Designing a minibinder against a RelE/ParE family toxin

The target is a RelE/ParE family toxin from a type II toxin-antitoxin system of Eubacteriales. Its binding site spans strands, helices and neighboring loops, and mixes aromatic, aliphatic and charged side chains.

Target sequence: MKKIEYSQIVRKKLNQLKADLVQDFGAEVSRKSVKKITDAVRGLEKFEKKGIAVSAMYNIECDYRYLYVSHNYVFYRIESEKIIVVEMFDEREDFMYKLFGISTRTQESIDYWGDED

Starting minibinder, 66 residues: SREKIEELGRKAKEILKNSKSAEEASKLLIEAVKELREDASEEMKKILARLGLIYYLRIIYEFDQR

Predicted complex (target, then binder):
């Protein structure tokens, strides 16, 4: 089974999410919500291609995929010896708009990203 | 049409080679995508955005490994 690594950005975002949820909903809700994310990521040890492919349409050599879990998009990269969780965005951030000025037709459609067309 | 895709690829490679941080590289990539999208068709705008996301993820990955 491949080892799972988290980028520094994702580690910081998970810690911030934990702190924000403690403040807004209390420690139990926070722990459960973060656990949903880390459990979904741990599941990639068994099913690394479970996430929706980002690069399938353009035949790019990098295998980037994402999971949608607990109101977050979690992007990861598959390598021969490990899986790296690269980046994470809250579903309400509209990260494509913030990064590239693109409005999506639906902010909640996971299928919009991976393998349409 | 294909020219914009190729230009983004060239810029992304240059950005990865020359940048000293993920923050610098990401900012330059965002600017490159925005510039190329300015006069692009709606179909090409979508393609450039998706490629921009892929190159953004590669930037984050590359700098995290250093």
């Amino acid at each position: 089974m491949k080892k799972i690594e988290y980028s520094q950005i994702v580690r910081k975002k998970l810690n911030q999410l934990k702190a924000d949820l403690v403040q807004d909903f209390g420690a139990e809700v926070s722990r459960k919500s973060v656990k949903k994310i880390t459990d979904a990521v741990r599941g990639l040890e068994k099913f690394e291609k479970k996430g929706i492919a980002v690069s399938a349409m353009y035949n790019i050599e990098c295998d980037y995929r994402y999971l949608y879990v607990s109101h977050n998009y979690v992007f990861y990269r598959i390598e021969s010896e490990k899986i790296i969780v690269v980046e994470m965005f809250d579903e309400r951030e509209d990260f494509m708009y913030k990064l590239f000025g693109i409005s999506t037709r639906t902010q909640e459609s996971i299928d919009y990203w991976g393998d349409e067309d | 049409s294909r020219e914009k895709i190729e230009e983004l690829g060239r810029k992304a490679k240059e950005i990865l080679k020359n940048s000293k941080s993920a923050e610098e590289a990401s900012k330059l990539l965002i600017e490159a995508v925005k510039e190329l999208r300015e006069d692009a068709s709606e179909e090409m705008k979508k393609i450039l955005a998706r490629l921009g996301l892929i190159y953004y993820l590669r930037i984050i990955y590359e700098f995290d490994q250093r």

The binder initially meets the target mainly through helix 3, from R50 to Q65, with help from I30, V33 and R37 in helix 2. Residues belong to the binder unless marked as the target's. All structures and outcomes here are computed predictions, and none is a laboratory measurement. Each variant is built on and compared with the parent sequence, the best design so far, and its substitutions carry forward only if it does better.

1. Problem: What does I54M+Y56W do in the middle of helix 3? Solution: Predicted affinity is lower. W56 still lies against target E87, F89 and L99 but loses the tyrosine's hydrogen bond to target E87, while residue 54 shifts from target V54 and S55 to target I60 and C62. Either change may contribute.

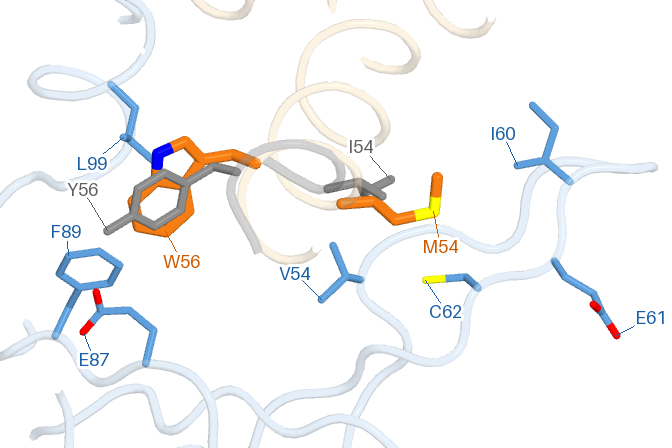
I54M+Y56W near target V54, I60, C62 and E87, with old side chains in gray, new ones in orange and target residues in blue. The close-ups each come from a single predicted structure, whose polar contacts are dashed; the text follows the consensus of the predictions, so the two can differ.

2. Problem: How does R50F+L53N+Q65W fare along the same helix? Solution: It is predicted to bind far more weakly. The binder cannot be placed reliably, so its new contacts are unknown. L53 normally sits among target V54, F75, F95 and W113, a hydrophobic setting that probably suits polar asparagine poorly, though the other substitutions may also matter.

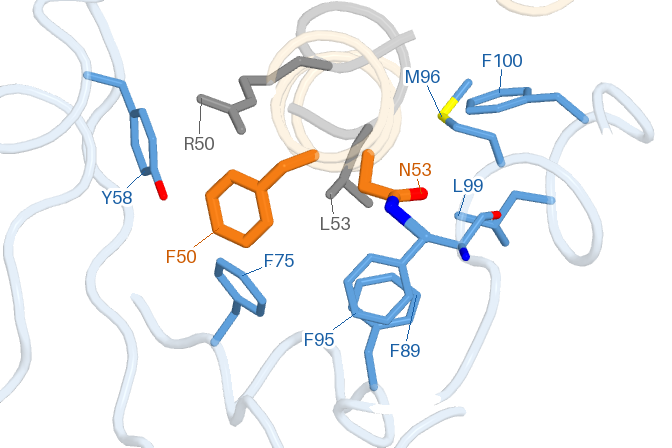
R50F+L53N with target Y58, F75, F89 and F95.

3. Problem: What follows when R58I+D64I replaces two charges with isoleucines? Solution: The modelled interface deteriorates. I58 touches target Y64 and I64 touches target S7, but the hydrogen bonds from these positions to target Y64 and the target Q8 backbone disappear, as does that from Q65 to target K82. The packing apparently fails to compensate.

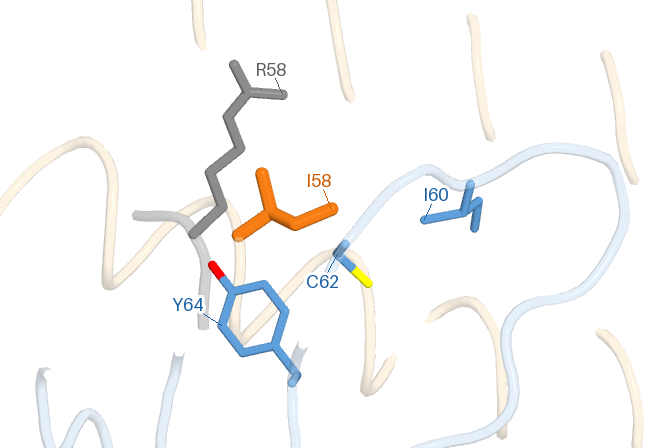
R58I with target I60, C62 and Y64.

4. Problem: What comes of the two charge reversals in E42R+R58E? Solution: Predicted affinity is higher, and this becomes the parent sequence. R58 bonds to target Y64 through its backbone, whereas E58 uses its side chain and adds a salt bridge with target R77. R42, like E42, makes no lasting contact, so the new charge pair is the likelier explanation.

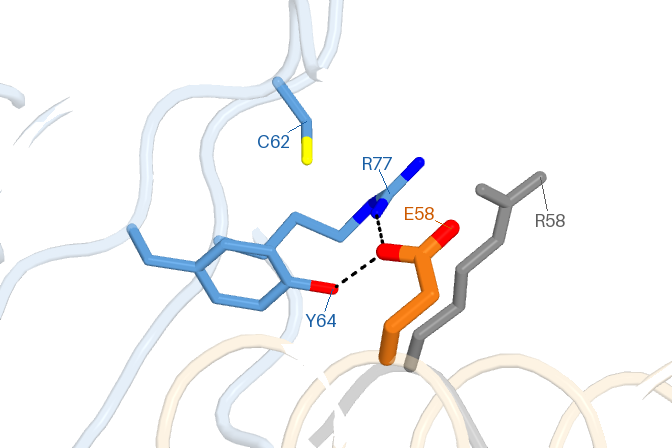
R58E with target C62, Y64 and R77.

5. Problem: How does the interface respond to Y55R+I60Y? Solution: The variant is expected to be a much weaker binder. Y60 keeps the isoleucine's contact with target I9 but loses target V86, and E58 loses its hydrogen bond to target Y64. The ring may be too bulky here. Position 55 has no steady contact either way, though an indirect effect is possible.

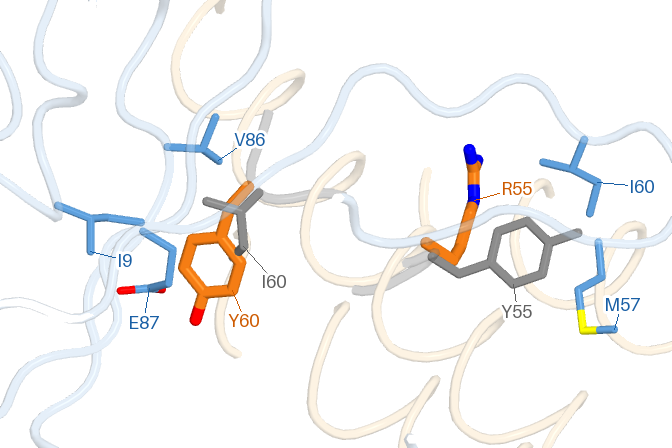
Y55R+I60Y with target I9, M57, V86 and E87.

6. Problem: What does K46I+L53F+Q65R do along helix 3? Solution: It is predicted to bind more tightly, and all three substitutions carry forward. Where L53 touches target F75, Y112 and W113, F53 nestles among target Y58, F75, F89, F95, M96 and L99, suggesting that a ring fills this aromatic pocket better. R65 turns a glancing contact into a salt bridge with target E5 and packing against target I84. Residue 46 leaves target D111 and only grazes target I102.

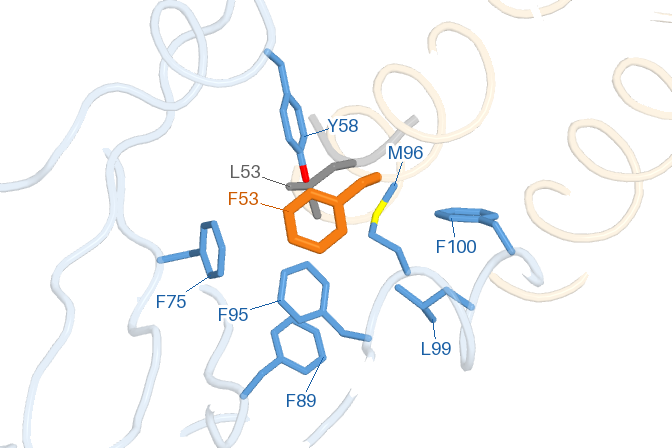
L53F with target Y58, F75, F89, F95, M96 and L99.

7. Problem: What happens when F53L+Y56R restores leucine and adds a positive charge? Solution: The variant underperforms in silico. L53 lacks the ring's contacts with target F95, M96 and L99. R56 forms a salt bridge with target E87, but loses the tyrosine's packing and approaches the positive target K13. An emptier pocket and charge repulsion are both plausible costs.

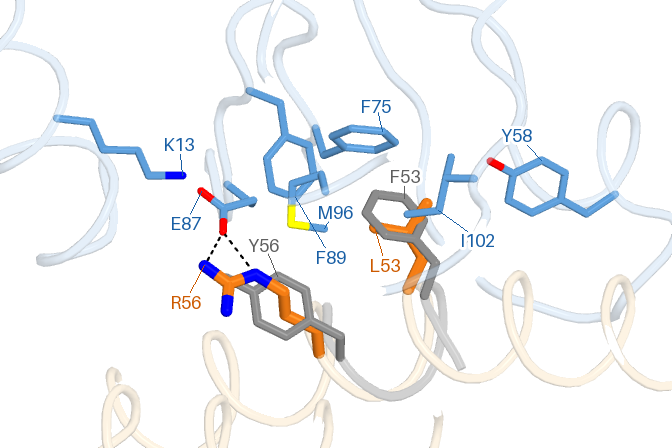
F53L+Y56R with target K13, Y58, F75, E87 and F89.

8. Problem: How does R50F+E58D, with a new ring and a shorter acid, compare? Solution: Predicted affinity is lower. D58 preserves the bonds to target Y64 and R77, and F50 rests on target Y58 as arginine does. However, F53 and I54 both lose touch with target Y58, so the new ring may disturb its neighbors' packing.

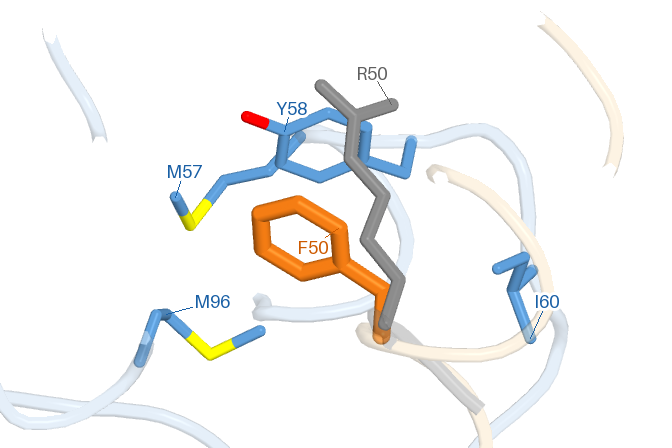
R50F with target M57, Y58, I60 and M96.

9. Problem: What is the effect of G52L+Y56E, one helical turn apart? Solution: The design is predicted to bind more weakly. L52 packs against target F100, which glycine scarcely reaches, but E56 gives up the tyrosine's contacts with target E87 and L99. An acid is probably a poor partner for the acidic target E87.

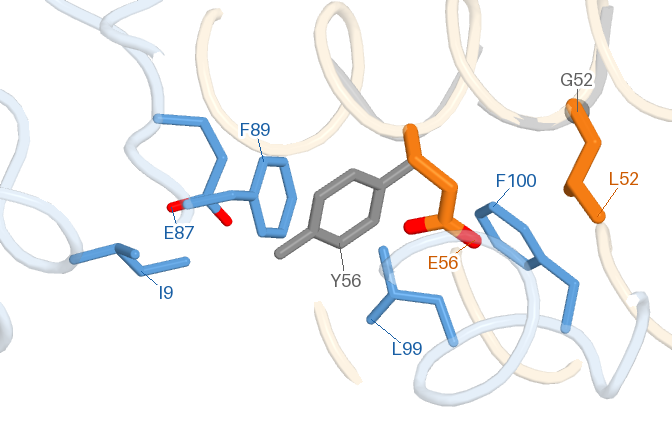
G52L+Y56E with target E87, F89, L99 and F100.

10. Problem: What if L51V+E58R shortens one side chain and brings back an arginine? Solution: The modelled interface deteriorates. R58 retains only the backbone hydrogen bond to target Y64, losing the side-chain bond and the salt bridge with target R77. This fits a preference for an acid here, although V51 also loosens the contact with target I60.

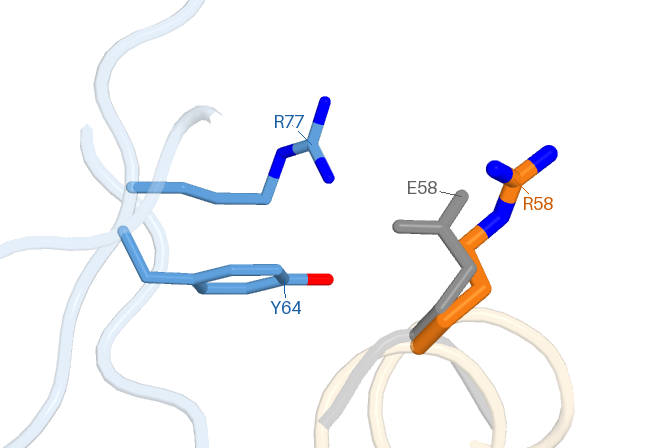
E58R with target Y64 and R77.

11. Problem: Where does L57M+D64H leave the design? Solution: Predicted affinity is about the same, so the parent sequence stays. M57 keeps the leucine's packing against target Y64 and F75. H64 trades contacts with target S7 and Q8 for a hydrogen bond to target E5 and packing against target I84. The exchanges seem to balance.

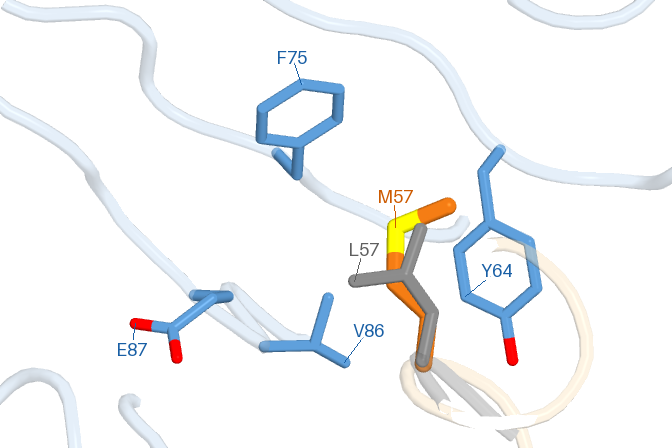
L57M with target Y64, F75, V86 and E87.

12. Problem: How does F53Y+D64P+R65E play out at the pocket and the end of helix 3? Solution: Predicted affinity is far lower. No reliable binding arrangement emerges, leaving only general chemistry as a guide. Tyrosine brings a hydroxyl to a hydrophobic pocket, proline can break a helix, and glutamate could repel target E5, the partner of R65.

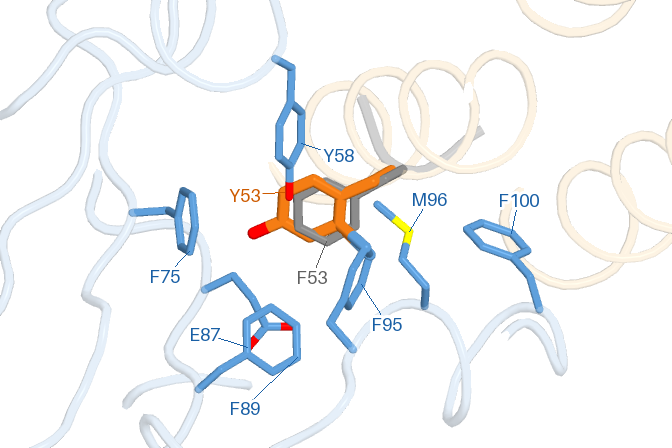
F53Y with target Y58, F75, F89, F95 and M96.

13. Problem: What happens with that tyrosine in a different combination, A49G+F53Y? Solution: The variant underperforms by a wide margin in silico. Y53 stays in the pocket but loses target F95 and L99, perhaps because its hydroxyl is hard to bury. G49 only brushes target I102, against which alanine packs, and may also destabilize the helix.

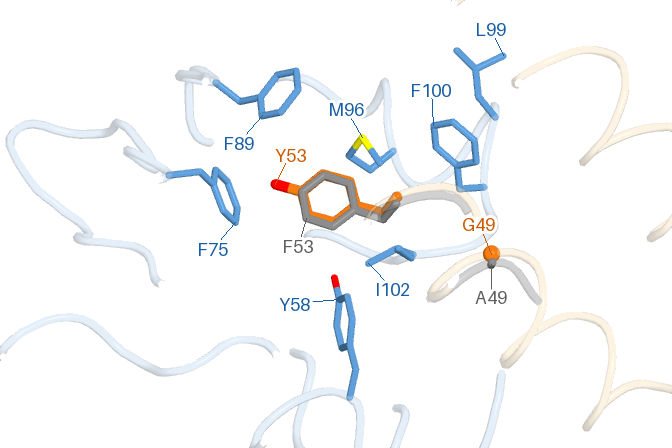
A49G+F53Y with target Y58, F75, F89, L99 and I102.

14. Problem: What results when R37M+E62Q+D64M removes three charges? Solution: The modelled interface improves, giving a new parent sequence. M64 gives up the hydrogen bond to the target Q8 backbone but stretches across target E5, S7 and I84, a surface that may suit a long, flexible side chain. In helix 2, M37 keeps contact with target I102 while losing a hydrogen bond to the target F100 backbone. Residue 62 remains out of contact. K34, R42 and K45 also gain contacts, so the credit cannot be assigned to one substitution.

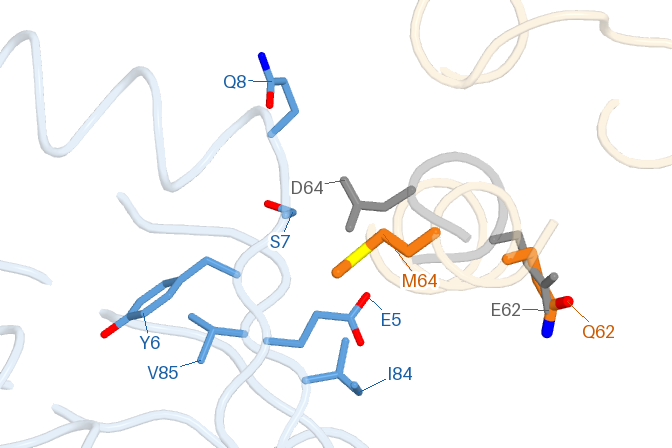
E62Q+D64M with target E5, S7, Q8 and I84.

15. Problem: How does Y61M+M64S+R65D fare near the binder's C terminus? Solution: It is expected to be a weaker binder. M61 still packs against target R77 and I84 but lacks the hydrogen bond to target E79. Little S64 hardly reaches target S7, and D65 forfeits the arginine's salt bridges with target E5 and E79. All three losses could contribute.

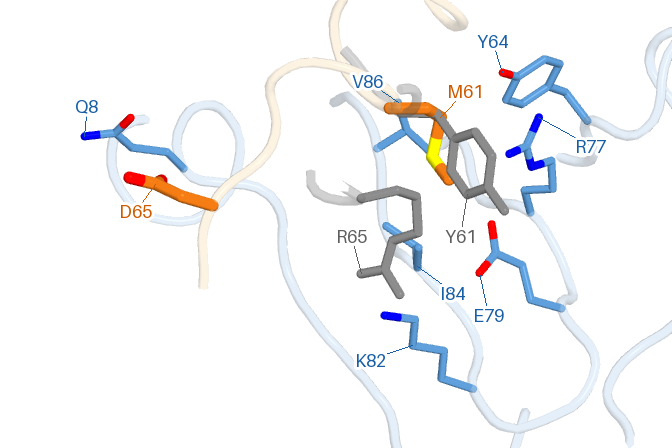
Y61M+R65D with target Q8, R77, E79 and I84.

16. Problem: What does I5L+R42P+R50K do across helices 1 and 3? Solution: Predicted affinity is essentially unchanged, and the parent sequence is retained. Position 5 has no steady target contact, and K50 lies against target Y58 just as arginine does. P42 loses a hydrogen bond to the target S103 backbone, which suggests that this bond matters little.

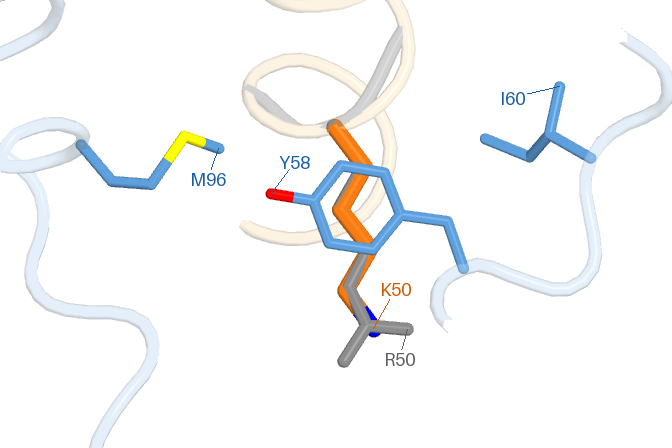
R50K with target Y58, I60 and M96.

17. Problem: What is the outcome of I46M+R50I+F53E on successive turns of helix 3? Solution: The modelled interface deteriorates sharply. E53 abandons the phenylalanine's pocket contacts and hydrogen-bonds to target T104 instead, probably because burying a charge is costly. M46 gains packing against target I102 and S109, and I50 against target I60 and W113, without making up the difference.

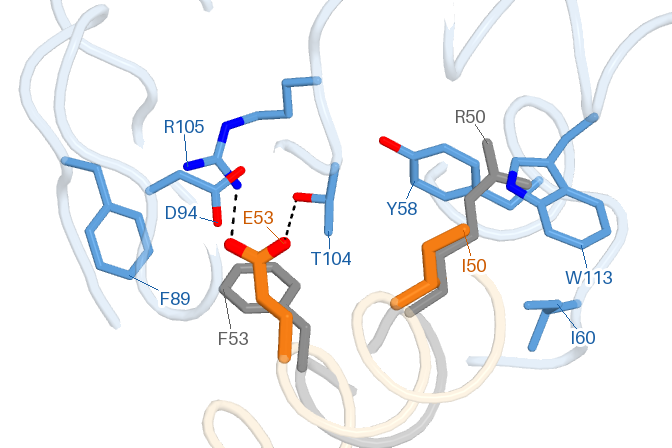
R50I+F53E with target Y58, I60, F89, T104 and W113.

18. Problem: How does M37E+F53L+M64D compare with the parent sequence? Solution: It is predicted to bind far more weakly. L53 loses target Y58, F89 and L99, and E37 keeps little of the packing against target I102. D64 regains the bond to the target Q8 backbone but loses target E5 and I84. Reduced packing in three places probably adds up.

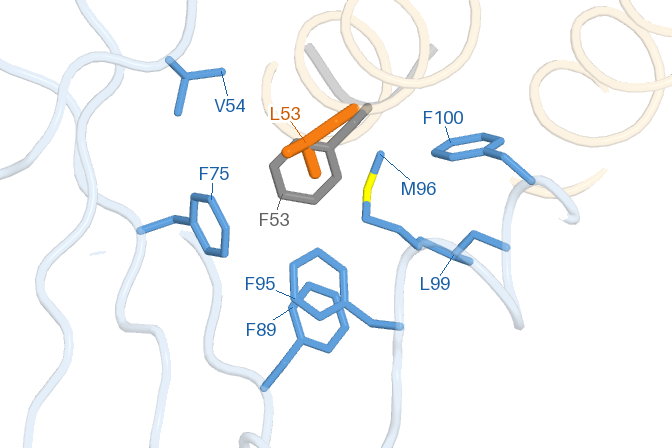
F53L with target F75, F89, F95, M96 and L99.

The best design overall is variant 14, which carries R37M+E42R+K46I+L53F+R58E+E62Q+D64M+Q65R. Its interface is modelled with confidence, and its predicted affinity is far higher than that of the starting design.

Final sequence: SREKIEELGRKAKEILKNSKSAEEASKLLIEAVKELMEDASREMKIILARLGFIYYLEIIYQFMRR

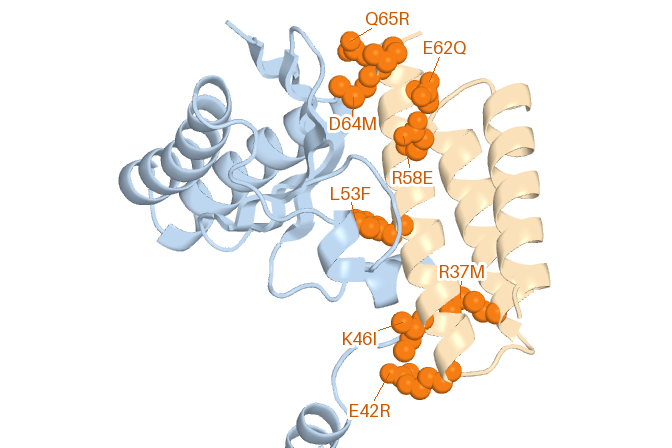
The whole final complex, with the target in pale blue, the binder in pale orange and side chains that differ from the start as orange spheres.

Because every variant combines substitutions, the preferences of single positions are inferences. The predictions favor a helix anchored by phenylalanine at 53, in the pocket formed by target Y58, F75, F89, F95, M96 and L99. Aliphatic side chains at 51, 54, 57 and 60 extend this hydrophobic face, with methionine apparently tolerated at 57. From helix 2, I30, V33, K34 and M37 cover target L99, F100 and I102.

Around that core, the predictions favor matched polar partners: tyrosine at 56 for target E87, glutamate at 58 for target Y64 and R77, tyrosine at 61 for target E79, and arginine at 65 for target E5 and E79. Methionine suits 64, and either arginine or lysine serves at 50. They disfavor designs with a smaller, polar or charged residue at 53, including the closely related tyrosine, as well as those that replace Y56, put a ring at 50 or 60, or place a positive charge at 58 or a negative one at 65.